Interviewer: The target is the bacterial enamine deaminase RidA: MNEAELNAGLCATPQYRYADRLGDRLFVAGQVPLDSHGHLVGPQDPGAQALQCLRNLEQLLAVHEFQVKDIRQLVVYVIGDQASLSAAWSAVAGWFGGQVPPATLLGVAGLGYVGQLVEIDATVIKA

The starting nanobody, numbered sequentially, is: QVQLVETGGGLVQAGGSLRLSCAASGRSISFYTIAWFRQAPGTEREFVALIFGSGRTKYADSVKGRFVISRDNDKNMAYLQMNSLKSEDTAIYYCGANEVTSPDFSYSESDFKYWGQGTQVTVSS

Backbone model:
Amino acid sequence: MNEAELNAGLCATPQYRYADRLGDRLFVAGQVPLDSHGHLVGPQDPGAQALQCLRNLEQLLAVHEFQVKDIRQLVVYVIGDQASLSAAWSAVAGWFGGQVPPATLLGVAGLGYVGQLVEIDATVIKA
Amino acid sequence: QVQLVETGGGLVQAGGSLRLSCAASGRSISFYTIAWFRQAPGTEREFVALIFGSGRTKYADSVKGRFVISRDNDKNMAYLQMNSLKSEDTAIYYCGANEVTSPDFSYSESDFKYWGQGTQVTVSS
């Protein structure tokens, strides 16, 4: 785990690296909807969970001296029906102000944390 | 639900600067698109600036180059730095928030669900 990430208010990841920087690229773990205390944000609310994932991504980028404009691709994983997919997507689209980088939206059977409905992966490269 | 409180208004001479603050409570500001609107006597509330979750900003033409919107998620605050103030900037300034944002914004007050009480800015000549 990285002390700068913890000091920025990201949840601890004691068993894996949250990010790994190699030159102009940042390899990131999938973003999960936990706050700095490890509590799930937005129970049963895929839109709120998507927003927390994006907030965590933004903080992780800032810690490693990257910017939101450096996000080159997203993958959005959602547990649930079409309404859940639509709610998560609406939150992502709104967060980007309608200018989402290339993205994939997928329905999945399960995610890693209890109550987790959304996870967001990103490809991050400085121009 | 989020509650918003504006501060930092006051009397300032033309050419001067003010920084408005919008303090959020109840929920993290990171869940919202934040905007500043203003209303002069006898007029409708008009758009000033907004900041999306991603940090992308938009400004009314009348304030471009003079005003800067920003936010600080750690402090749960948004800001409007107002420089080179003019008498026509005199208004009550409102902070608004929208947690569900359509990509096709009209930038009208109807796009924002949560509002503060406003703070008066008066620019004297």
């Amino acid at each position: 785990m990285n002390e700068a990430e913890l000091n920025a208010g990201l949840c601890a990841t004691p068993q894996y690296r949250y990010a790994d920087r190699l030159g102009d690229r940042l390899f990131v773990a999938g973003q999960v909807p936990l706050d700095s205390h490890g509590h799930l944000v937005g129970p049963q609310d895929p839109g709120a969970q998507a927003l927390q994932c994006l907030r965590n991504l933004e903080q992780l980028l800032a810690v490693h001296e990257f910017q939101v404009k450096d996000i080159r691709q997203l993958v959005v994983y959602v547990i649930g029906d079409q309404a859940s997919l639509s709610a998560a997507w609406s939150a992502v689209a709104g967060w980007f102000g309608g200018q989402v980088p290339p993205a994939t939206l997928l329905g999945v059977a399960g995610l890693g944390y209890v109550g987790q409905l959304v996870e967001i992966d990103a490809t991050v490269i400085k121009a | 639900q989020v509650q918003l409180v504006e501060t930092g208004g006051g009397l300032v001479q033309a050419g001067g600067s003010l920084r408005l603050s919008c303090a959020a409570s109840g929920r993290s500001i990171s869940f919202y698109t934040i905007a500043w609107f203003r209303q002069a006597p006898g007029t409708e509330r008009e758009f000033v600036a907004l900041i999306f979750g991603s940090g992308r900003t938009k400004y009314a033409d009348s304030v471009k180059g003079r005003f800067v919107i920003s936010r600080d998620n750690d402090k749960n605050m948004a800001y409007l730095q107002m420089n080179s103030l003019k008498s026509e900037d005199t208004a009550i300034y409102y902070c608004g928030a929208n947690e569900v944002t359509s990509p096709d914004f009209s930038y009208s007050e109807s796009d924002f669900k949560y509002w503060g009480q406003g703070t008066q800015v008066t620019v004297s000549s």

Designer: All structures and binding outcomes here are computed; none is measured.

Interviewer: What does E99I do in the binder's CDR3?

Designer: Glu99 has no steady contact with the target. The variant ranks far lower, with no reliable pose. Contacts don't explain this; perhaps Glu99 supports the loop's shape.

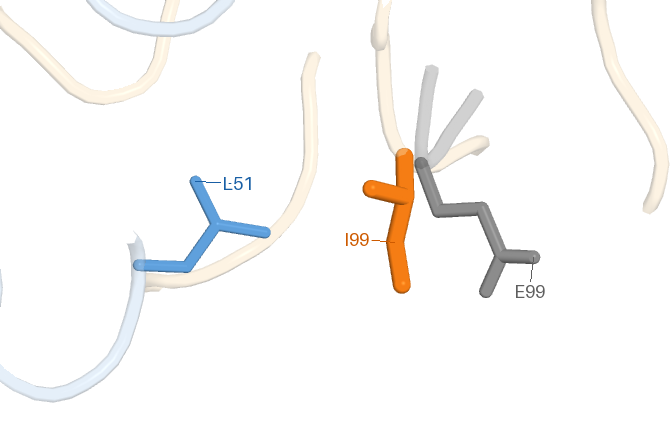
E99I near target Leu51, with the old side chain gray, the new orange and target residues blue. Only one of the repeated predictions is pictured each time, with dashes for its possible hydrogen bonds; the text follows the consensus of the predictions, so the two can differ.

Interviewer: And S54D/R56K/P103R?

Designer: In CDR2, Ser54 hydrogen-bonds to the backbone of target Trp95 and rests against Trp95 and Phe96. Binder Arg56 bonds to target Gly97's backbone and lies against Gln99, while CDR3's Pro103 grazes target Ala93. Computed binding drops sharply, and no convincing complex forms. Aspartate's charge may suit that aromatic spot poorly, but any of the changes could be responsible.

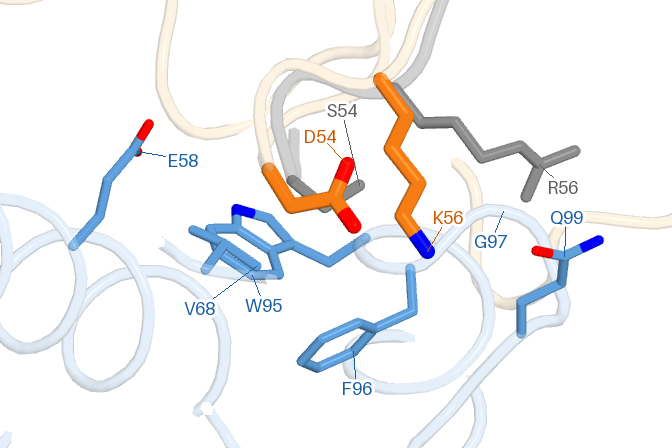
S54D/R56K laid onto the earlier pose, near target Trp95, Phe96, Gly97 and Gln99.

Interviewer: What about S28T/S54L/R56N?

Designer: CDR1's Ser28 only brushes target Arg55, and Ser54 and Arg56 hold the target's Trp95–Gln99 stretch. This ranks far lower, without a dependable pose. Leucine may crowd the backbone contact, or asparagine may lack arginine's reach.

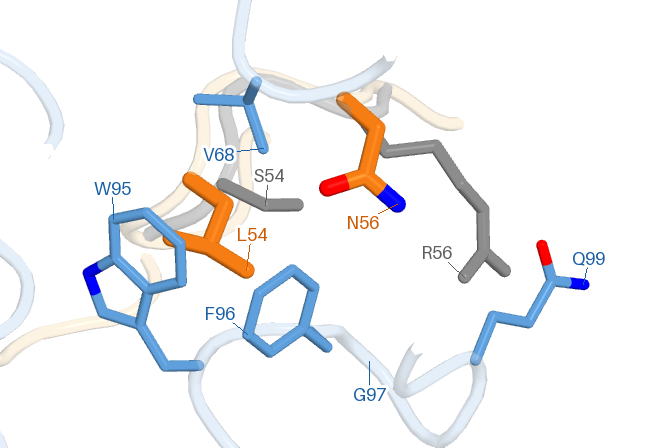
S54L/R56N laid onto the earlier pose, near target Trp95, Phe96, Gly97 and Gln99.

Interviewer: How does S30T/Y107D fare?

Designer: Ser30, in CDR1, hydrogen-bonds to and leans on target Arg55; CDR3's Tyr107 makes no lasting contact. The pair ranks higher and becomes the incumbent. Thr30 still touches Arg55, without the hydrogen bond, and Asp107 stays off the interface. Binder Phe31 loses target Gln52, and framework Arg71 loses its salt bridge to target Glu58, so the contacts don't account for the gain.

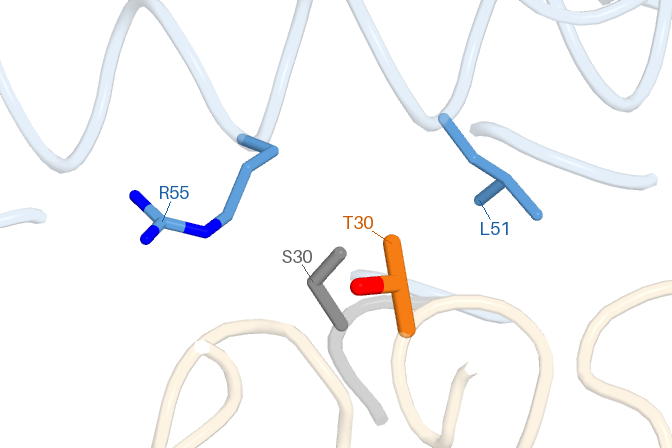
S30T beside target Leu51 and Arg55.

Interviewer: What happens with S54M/F105Y?

Designer: Ser54 bonds to target Trp95, and CDR3's Phe105 lies across target Ala93, Gly94, Gly97 and Gly98. The pair is predicted to weaken binding greatly, leaving the pose uncertain. Methionine's length or tyrosine's hydroxyl may not fit such close contacts.

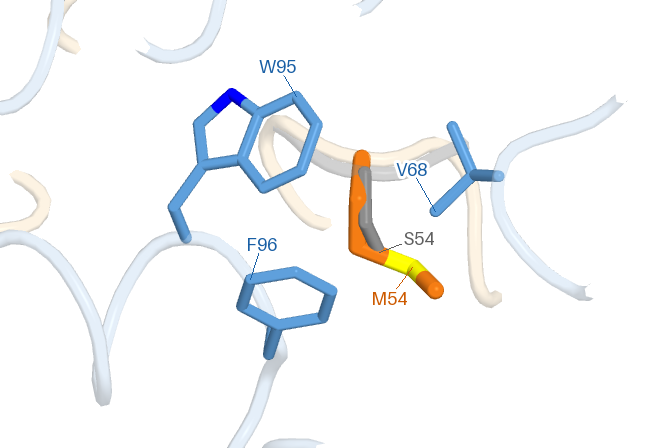
S54M near target Val68, Trp95 and Phe96.

Interviewer: And S54M/R56H/F105H?

Designer: Ser54 and Phe105 sit as before, and Arg56 now hydrogen-bonds to target Gln99 as well as Gly97. Computed binding falls steeply, with no trustworthy pose. Methionine recurs, but the histidines could also matter, being shorter than arginine and more polar than phenylalanine.

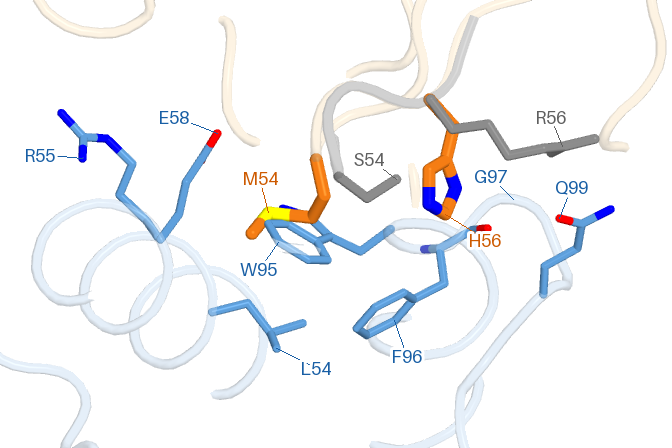
S54M/R56H laid onto the earlier pose, near target Trp95, Phe96, Gly97 and Gln99.

Interviewer: What of F31Y/G53L/T101N?

Designer: CDR1's Phe31 nestles against target Ala48 and Leu51, CDR2's Gly53 makes a backbone hydrogen bond with target Trp95, and CDR3's Thr101 skims target Ser90. The variant ranks far lower and finds no clear pose. Leucine could obstruct the backbone pairing, though it isn't isolated here.

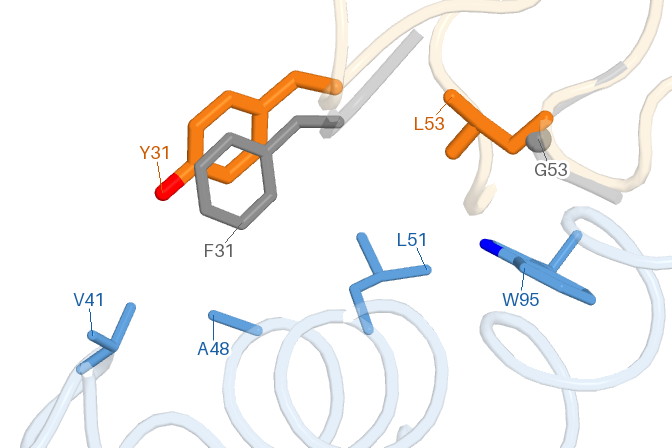
F31Y/G53L near target Val41, Ala48, Leu51 and Trp95.

Interviewer: What does S54G do?

Designer: Ser54 contacts target Trp95 and Phe96 and bonds to Trp95 through both backbone and side chain. The change is expected to enhance affinity, and it is kept. Gly54 retains only the backbone bond. Glycine probably lets the loop approach with less strain.

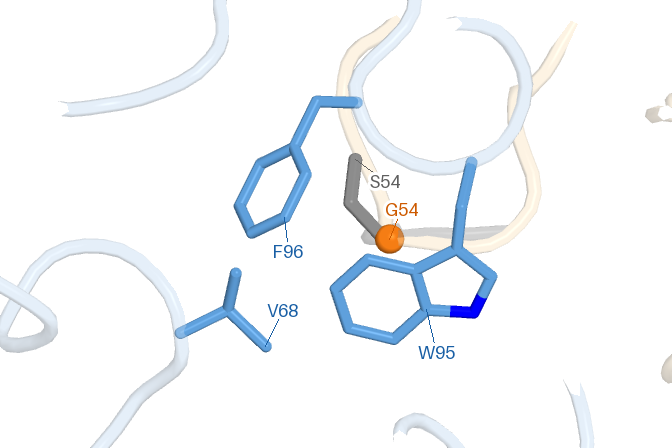
S54G near target Val68, Trp95 and Phe96.

Interviewer: And V100I?

Designer: Val100, in CDR3, touches target Leu51. Computed binding goes up, making this the incumbent. Ile100 also reaches target Ala91, Gly94 and Trp95, although binder Thr101 loses Ala91. The extra carbon likely fills a hydrophobic space between the target's helices.

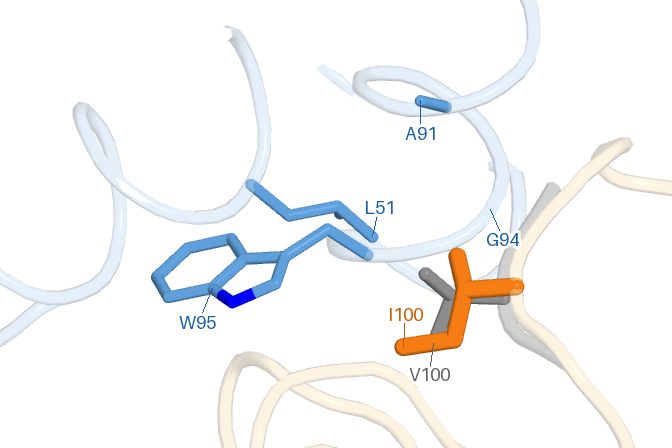
V100I among target Leu51, Ala91, Gly94 and Trp95.

Interviewer: How about G54Q?

Designer: Gly54 pairs its backbone with target Trp95. Glutamine is predicted to weaken binding severely, and no credible pose remains. As a lone change, it suggests this position cannot accommodate a large side chain.

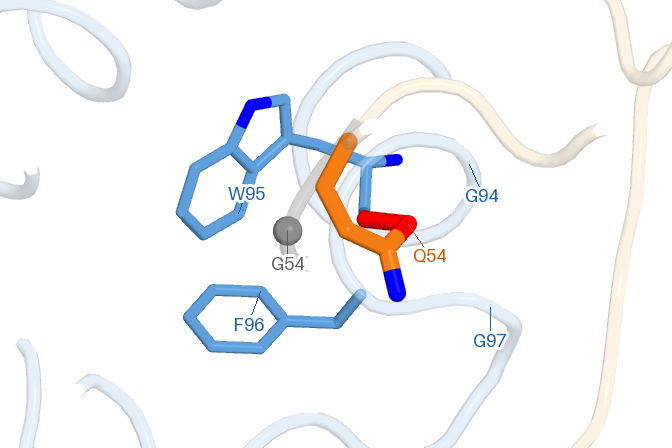
G54Q beside target Gly94, Trp95, Phe96 and Gly97.

Interviewer: What comes of T30S/N98Y/P103G?

Designer: In the incumbent, Thr30 touches and hydrogen-bonds to target Arg55, CDR3's Asn98 has no stable contact, and Pro103 rests on target Ala93. The variant ranks higher, and all three changes carry forward. Ser30 keeps the Arg55 contacts, Tyr98 stays clear of the target, and Gly103 grazes target Ser90 and Gly94. Binder Thr101 gains target Gly47, while Phe31 loses target Val41 and Ala48, and Arg56 its bond to target Gln99. CDR3 may settle better, but no single change can be credited.

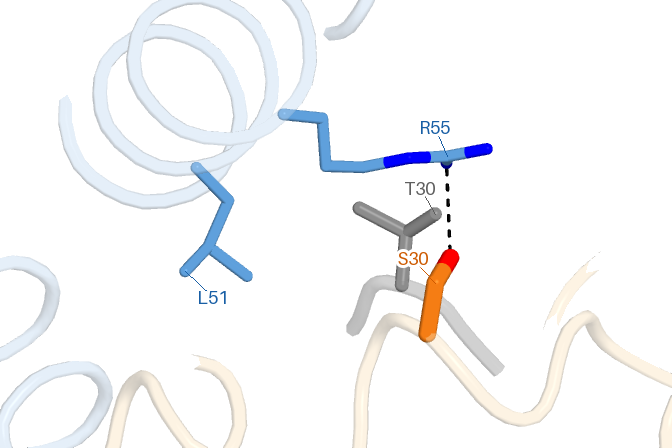
T30S beside target Leu51 and Arg55.

Interviewer: And I100A?

Designer: Ile100 sits against target Leu51, Gly94 and Trp95. Computed binding goes down. Ala100 reaches only Leu51, likely leaving the hydrophobic space underfilled. Binder Asn73 gains a hydrogen bond to target Glu58 and Phe105 touches target Ala93, apparently without compensating.

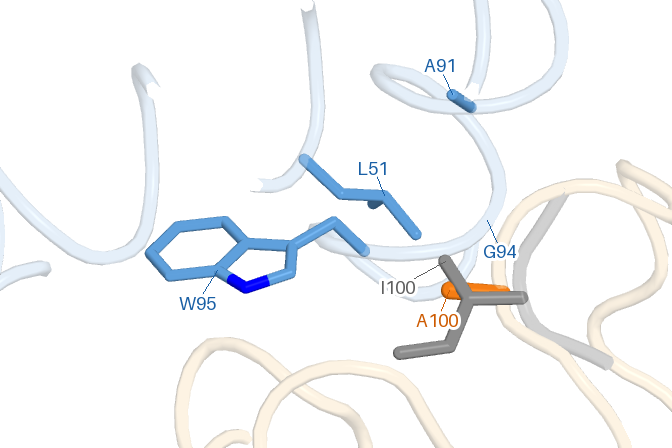
I100A among target Leu51, Ala91, Gly94 and Trp95.

Interviewer: What does S30I do?

Designer: Ser30 lies against target Arg55 and hydrogen-bonds to it. The variant ranks about level, so the incumbent stays. Ile30 keeps the contact without the bond. Binder Asp74 gains a salt bridge to Arg55, and Phe31 and Ile100 pick up target Ala48 and Ala91, respectively. Either these offset the loss or the bond matters little.

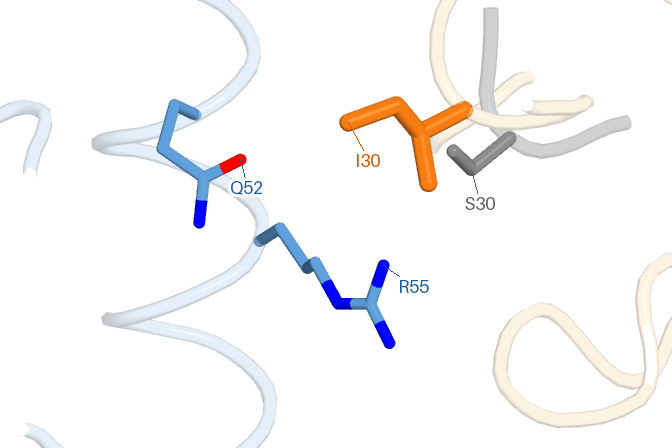
S30I beside target Gln52 and Arg55.

Interviewer: And G53N?

Designer: Gly53's backbone hydrogen-bonds to target Trp95. The change is expected to reduce affinity greatly. Asn53 presses on Trp95 without that bond. Binder Phe31 moves from target Leu51 to Arg55, Ser30 loses its Arg55 bond and Ile100 loses Trp95, though Asn73 bonds to target Glu58. The added side chain seems to push the interface out of register.

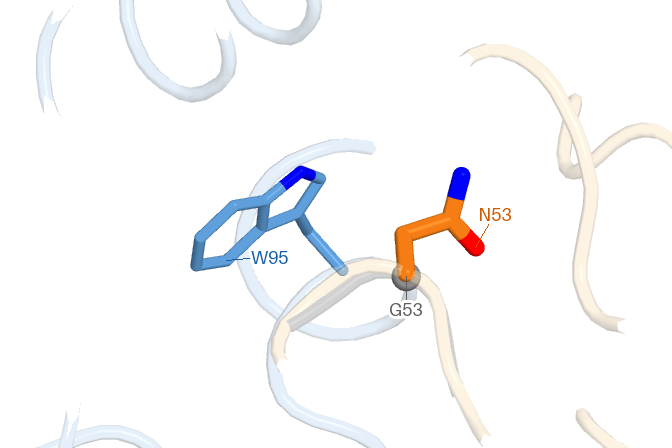
G53N beside target Trp95.

Interviewer: What about G53L/G54N/I100A?

Designer: Both glycines bond to target Trp95 through their backbones, and Ile100 contacts target Leu51, Gly94 and Trp95. This ranks far lower, with no settled pose. Plausibly it crowds CDR2 while giving up CDR3's hydrophobic contact, though their shares can't be separated.

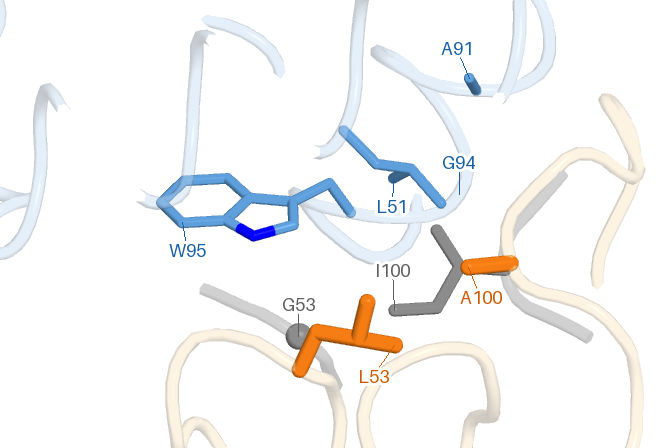
I100A and G53L near target Leu51, Ala91, Gly94 and Trp95.

Interviewer: Which design is best overall?

Designer: The one carrying S54G/N98Y/V100I/P103G/Y107D, with Ser30 restored. It ranks far higher than the start and has a confidently predicted interface: QVQLVETGGGLVQAGGSLRLSCAASGRSISFYTIAWFRQAPGTEREFVALIFGGGRTKYADSVKGRFVISRDNDKNMAYLQMNSLKSEDTAIYYCGAYEITSGDFSDSESDFKYWGQGTQVTVSS

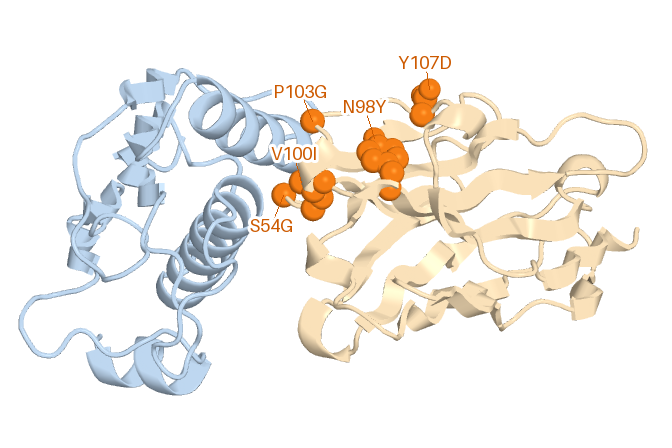
The final complex, with the target pale blue, the binder pale orange and side chains differing from the start as orange spheres.

Interviewer: What does this target want from a binder?

Designer: The predictions favor glycines at binder positions 53 and 54, bringing the backbone close to target Trp95, and a sizable hydrophobic residue at 100, where isoleucine beats valine and alanine against target Leu51, Gly94 and Trp95.

Around that core, binder Phe31 and Thr101 cover target Leu51, while Phe52, Arg56 and Phe105 meet the target's Gly97–Gln99 loop. Retaining them is prudent, although none is changed alone. Position 30, facing target Arg55, tolerates serine, threonine or isoleucine.

The predictions argue against bulk at 53 or 54, a small residue at 100, and isoleucine in place of binder Glu99, even though that glutamate has no steady target contact.